Design review of a minibinder against an SKP1-like protein

The target is an SKP1-like protein from Pooideae: MAEAEADKMLTLLSSDGVTFDVKESVAMESQTIKNMIDEGCTGIIPLPNVSSKILALVNEYCSKHVLARAAAGADGDAPADATAPTSKAADDELESFDAGFVKVDQTILFELILAANYLDIKGLLDLTCQAVADIIKEKTPEEIRKVFNIENDFSEEEEAAVRRENQWAFE

The starting binder is: SKKERRKLRILIDEMEFFTQQLIKRKEKRLGRPLTKEEIEQVKQKVQQYLNIFMLIYKFLVKQDQ

Predicted complex (target, then binder):
């Protein structure tokens, strides 16, 4: 059975009480879950900071990346000339997945950032942080506040304090 | 880039003062002081935004290296 060693299942429990059965290889994309397993955690792994909606998305990301990594290794060749067209096609597919994955509401992006940080999934954290950075690249701070529903209601004294603390950012 | 980091730093520092303004705004709207639990909920929401922007800020610092 080709998947016997990689098919051990774990049960994750979301903050809202939903369970998810995932392959151990998918769960191990999270350094946080990996550490829990290494410390002897068995049975259900509680994730009190991650809702079921967000955990489903996290599992989708991790599954896709684990499958893509396994497919690259299953081709079994390292020669650049033999793998370049296939490797490029696989890289393009994963890039397309990632691009579509972050085409979501900004609220979901924020929740994904928090989940990726809590679960210590570097690729997901980088992807979601880049997505938000792209949003802010073409916007002023005022425009960013509107997109994220953040309103500046500071007094003159509070604005002066913010300005003093940010002088390094103004150069 | 430094430009994106600067925008984000301004927002981060604004979020550190945002809790007091949200509390005042909610108290004005309700016509009463907030309860301890209501204040804690405001603090938690502001802290979540602060955490998010700090993570993006750190990401941008690493990207610029």

All structures and binding effects described here are computed predictions, not experimental measurements.

1. The first design carries E14->L, Q20->N and F53->M, and ranks far worse than the start. In the starting binder, E14 on helix 1 forms a salt bridge with target R145 and lies against target F154, while F53 on helix 2 meets target F148. Binder Q20 has no lasting contact. Leucine cannot pair with arginine, which may matter, but the mutant cannot be placed reliably on the target, so the cause stays open.

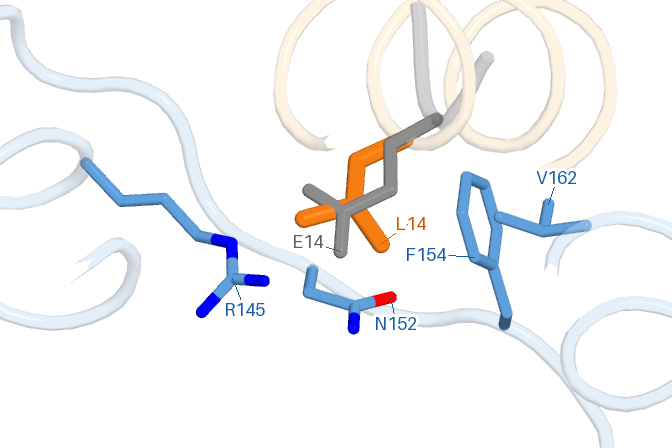
E14->L near target R145 and F154, overlaid on the earlier pose, with the old side chain gray, the new one orange and target residues blue. In every panel, a dashed line is a polar contact in that particular model; the text follows the consensus of the predictions, so the two can differ.

2. Applied to the start, D13->E, Y49->H and F59->L give a predicted loss. Binder H49 settles against target F110, but E13 gives up the contact D13 has with target N166. Binder F59 spans target D126, C129 and Q130, whereas leucine reaches only the last two. A broad ring may cover this helical surface better.

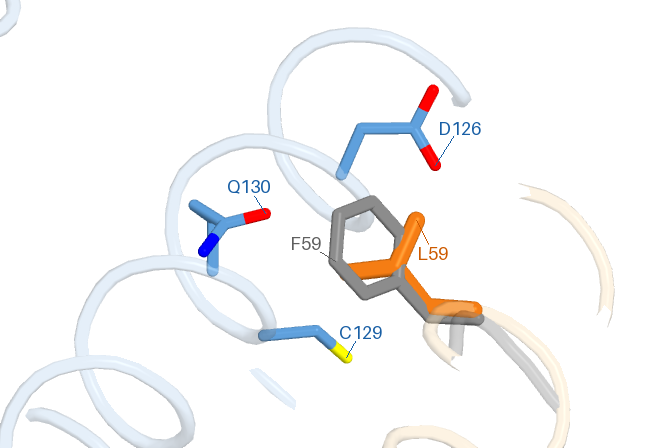
F59->L beside target D126, C129 and Q130.

3. Combining E14->Q, M15->T, F18->L and Y49->Q ranks better than the start. Binder Q14 loses the salt bridge to target R145, and T15 lacks methionine's contact with target I150. Binder positions 18 and 49 only graze the target before and after, so the contacts do not explain the gain. This becomes the best design so far, and all four mutations carry forward.

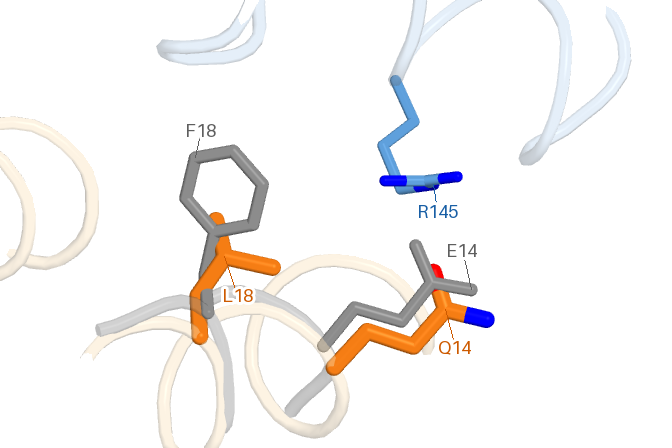
E14->Q and F18->L near target R145.

4. E4->D, R25->V and F59->M bring a large predicted loss against design 3. The shorter binder D4 largely withdraws from target I136 and K137, and M59, like leucine earlier, misses target D126. Binder V25 gains contact with target E158 but cannot complement its charge. Poorer packing on both binder helices is a plausible cause.

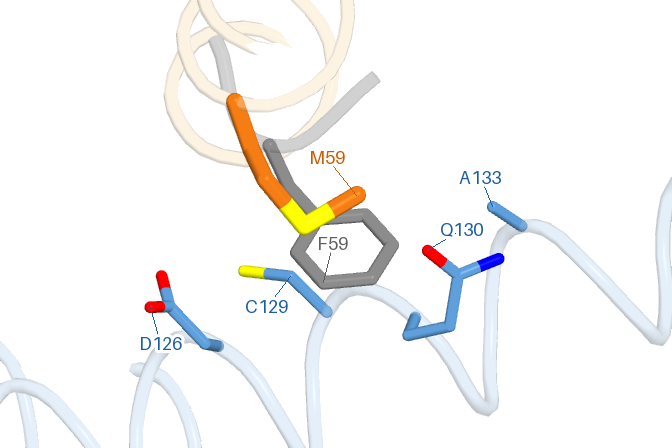
F59->M with target D126, C129, Q130 and A133.

5. With L11->V, Q48->N, F59->L and L60->V, the binder ranks far worse than design 3. Every replacement is smaller, and the pose moves. Binder V11 keeps target P141 and I144 but loses R145, while binder L59 again falls short of target D126. Binder N48 still meets target L114, and position 60 stays marginal, so lost reach at 11 and 59 seems the likelier explanation.

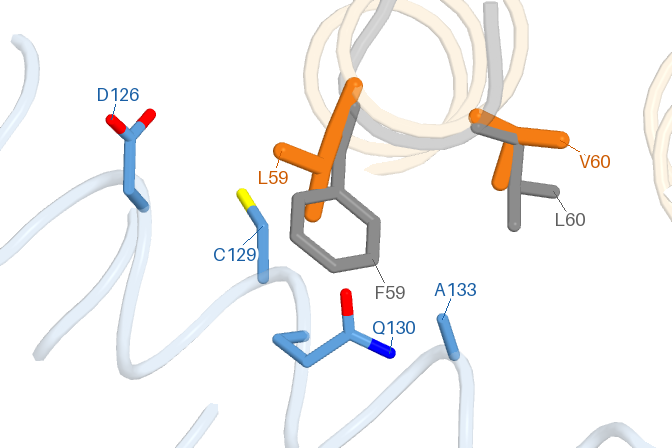
F59->L and L60->V near target D126, C129, Q130 and A133.

6. The mutations L18->R, R25->H and I56->F produce a large predicted loss relative to design 3. No dependable pose emerges. Beforehand, binder L18 and R25 only skim the target, while I56 nestles against target I113, C129 and V132. A rigid phenyl ring may crowd that site, although the other mutations could contribute.

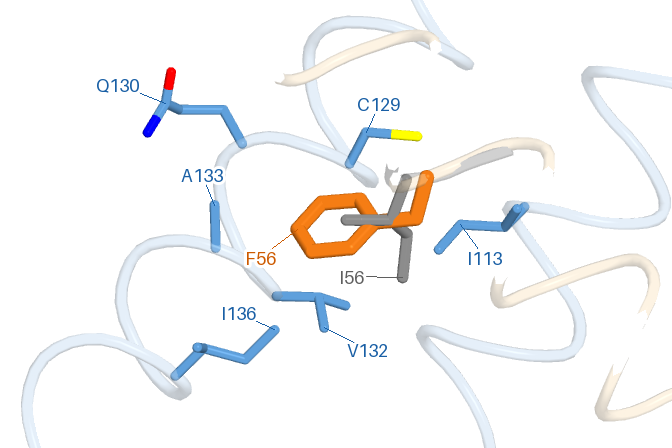
I56->F overlaid on the earlier pose, among target I113, C129 and V132.

7. Pairing E4->D with Q14->H ranks worse than design 3. Binder H14 rests against target R145, F154 and V162, where glutamine only brushes R145. Binder D4 again loosens contact with target I136 and K137. The short aspartate may outweigh the added packing, or histidine may itself be a poor match.

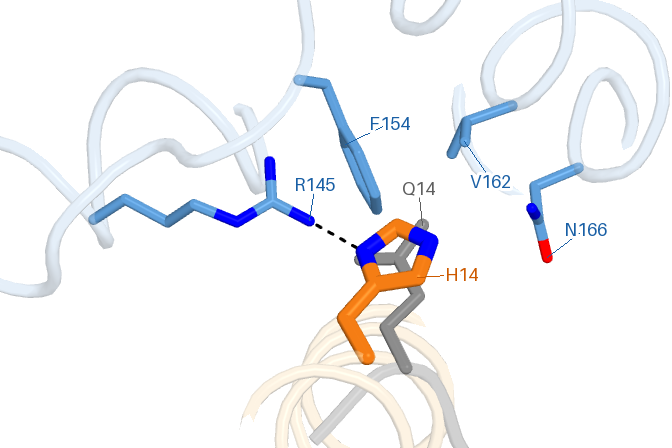
Q14->H beside target R145, F154 and V162.

8. K7->F and F59->Y give a predicted loss against design 3. Binder K7 donates hydrogen bonds to the target backbone at I136, K137 and K139. Phenylalanine cannot do this, and in the altered pose it contacts only target I136. Binder Y59 preserves the ring's contacts and hydrogen bonds to target Q130, while binder Q63 loses its bond to that residue. Removing the lysine's backbone bonds is a likely cost.

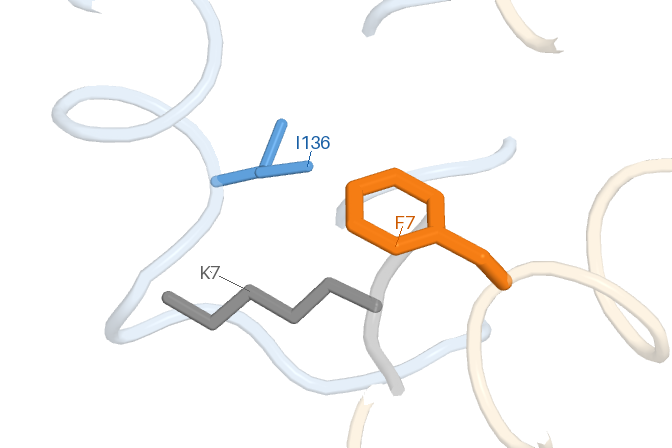
K7->F next to target I136.

9. A design with R25->H, K45->I and I56->L ranks worse than design 3. Binder H25 gains hydrogen bonds to target D153 and E158. However, binder position 45 trades a salt bridge with target D153 for nonpolar contact with target I150, and binder L56 loses target I113. Leucine branches farther from the backbone than isoleucine, so shape may matter at 56, though the lost charge pair could also be responsible.

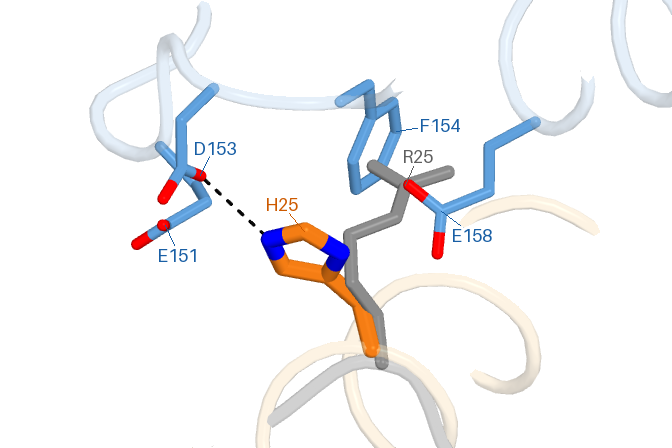
R25->H with target E151, D153, F154 and E158.

10. Together, L18->F, K45->Q, Q49->Y and I52->V yield a predicted loss from design 3. The restored binder rings add contacts, F18 with target R145 and E151, and Y49 with target F110, I150 and the F148 backbone. Binder Q45 forfeits the salt bridge to target D153, while V52 meets the same target F110, I113 and L114 with less bulk. Either could offset the additions, but the contacts do not settle it.

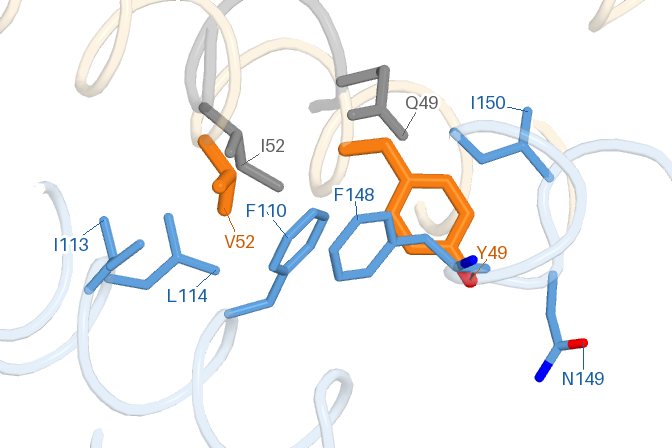
I52->V and Q49->Y near target F110, I113, L114, F148 and I150.

11. I52->W with F59->L ranks far worse than design 3. The modelled complex is too uncertain to show new contacts. Binder I52 fits against the hydrophobic target residues F110, I113 and L114, where tryptophan may be too bulky. Leucine at 59 also appears in earlier losses, so the effects cannot be separated.

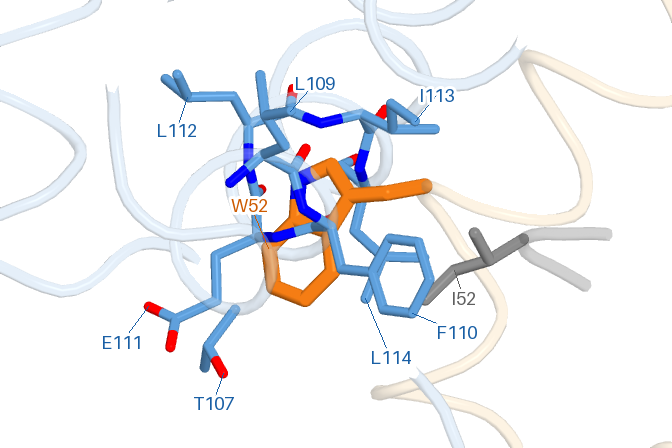
I52->W overlaid on the earlier pose, beside target F110, I113 and L114.

12. The isomer swaps L11->I and L55->I lead to a predicted loss against design 3. Binder I11 retains target P141, I144 and R145, and binder I55 retains target I113 and N117, so the contacts offer no explanation. One possibility is that isoleucine, branched next to the backbone, suits these helices less well.

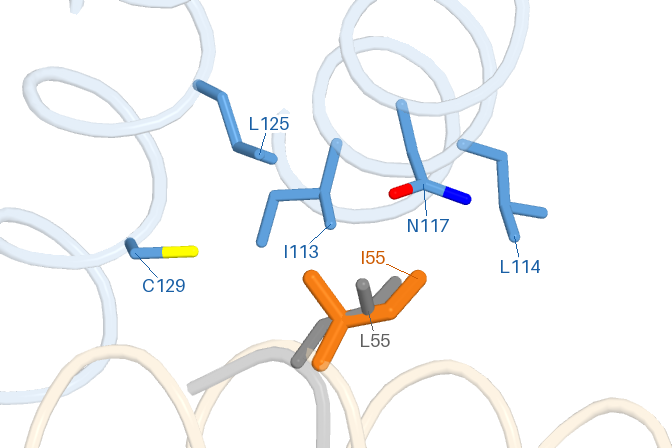
L55->I near target I113 and N117.

13. L8->V and L55->T leave the ranking about level with design 3, which remains the best design so far. Binder position 8 only grazes target I136 with either side chain. Binder T55 keeps target I113 and exchanges target N117 for L125. Both positions appear to tolerate smaller residues, and since threonine also branches early, branching at 55 alone is unlikely to explain design 12.

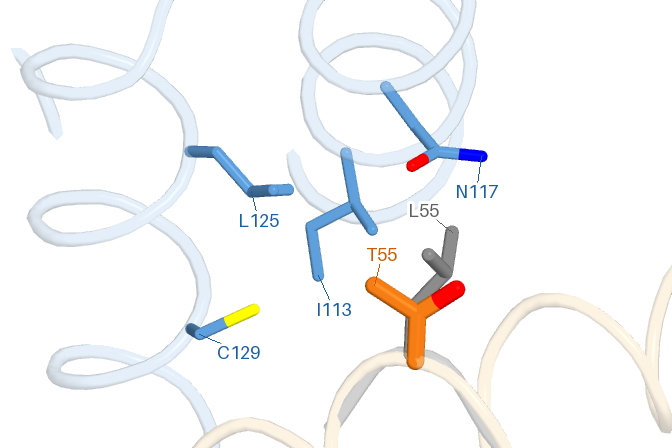
L55->T with target I113, N117 and L125.

14. For L8->F, F53->N, F59->T and Q63->R, the result is a large predicted loss from design 3. The binder finds no convincing placement. The mutations remove the rings that meet target F148 and the surface around target C129, along with the glutamine bonded to target Q130. Small polar replacements at 53 and 59 plausibly leave too little nonpolar packing.

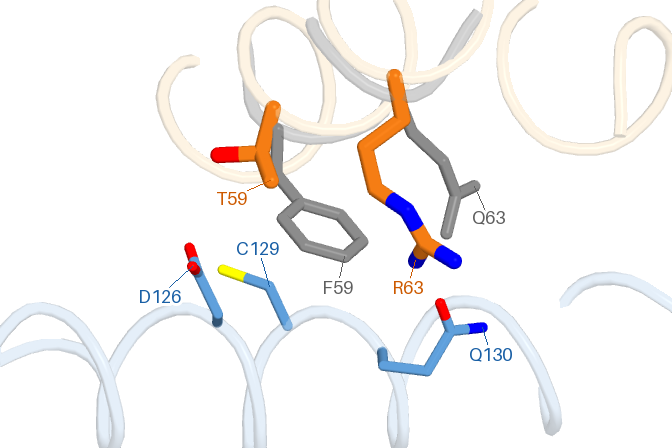
F59->T and Q63->R overlaid on the earlier pose, near target D126, C129 and Q130.

15. Introducing Q21->R, K26->Y and F53->W ranks better than design 3. The binder repositions, and R21, unlike the glutamine it replaces, lies against target D153 and F154 and forms a salt bridge with target E158. Binder position 26, previously marginal, hydrogen bonds to target E151, while position 53 moves from target F148 to F110 and I150. Arginine and tyrosine plausibly suit this acidic stretch, though no mutation is tested alone. All three carry forward.

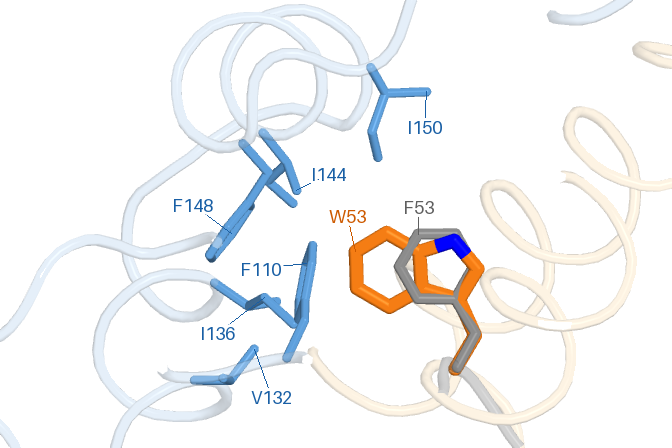
F53->W among target F110, F148 and I150.

16. E4->L and W53->L give a predicted gain over design 15, and both are kept. Where binder E4 meets only target K137, leucine also covers the nonpolar target A133 and I136. Binder L53 keeps target I150 and exchanges target F110 for F148. A better hydrophobic fit at either site could account for the gain.

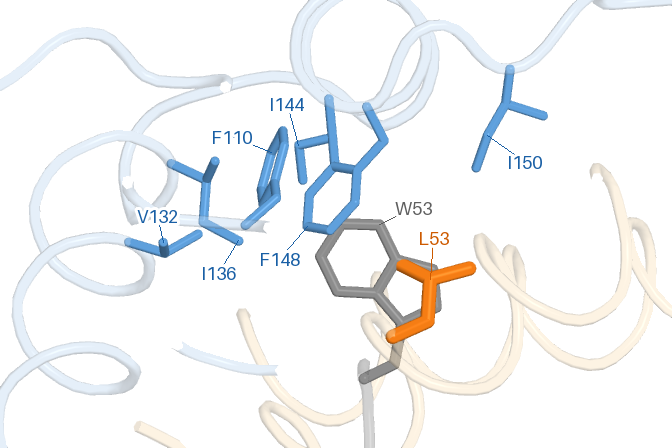
W53->L among target F110, F148 and I150.

Design 16 is the best overall, ranking far better than the start with a confidently predicted interface. It carries E4->L, E14->Q, M15->T, F18->L, Q21->R, K26->Y, Y49->Q and F53->L.

Its sequence is: SKKLRRKLRILIDQTEFLTQRLIKRYEKRLGRPLTKEEIEQVKQKVQQQLNILMLIYKFLVKQDQ

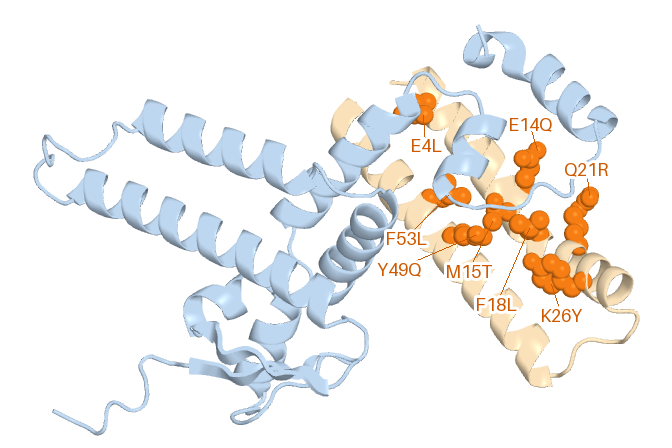
The final complex, with the target pale blue, the binder pale orange and side chains that differ from the start as orange spheres.

On binder helix 2, the predictions favor medium-sized aliphatic residues: I52, L53 and I56 together cover target F110, I113, L114, V132, F148 and I150. They also favor phenylalanine at 59, across target D126, C129 and Q130. On helix 1, they favor leucines at 4 and 11 near target I136 and I144, a lysine at 7 to bond with the target backbone, and a polar Q14 beside target R145. Cationic or hydrogen-bonding side chains, here binder R21, R25 and Y26, suit target E151, D153 and E158.

The predictions argue against large aromatics at binder positions 52 and 56, aspartate at 4, removing the lysine at 7 or 45, and replacing F59. Each preference is inferred from mutations made in combination, and extra contacts alone do not ensure better predicted binding.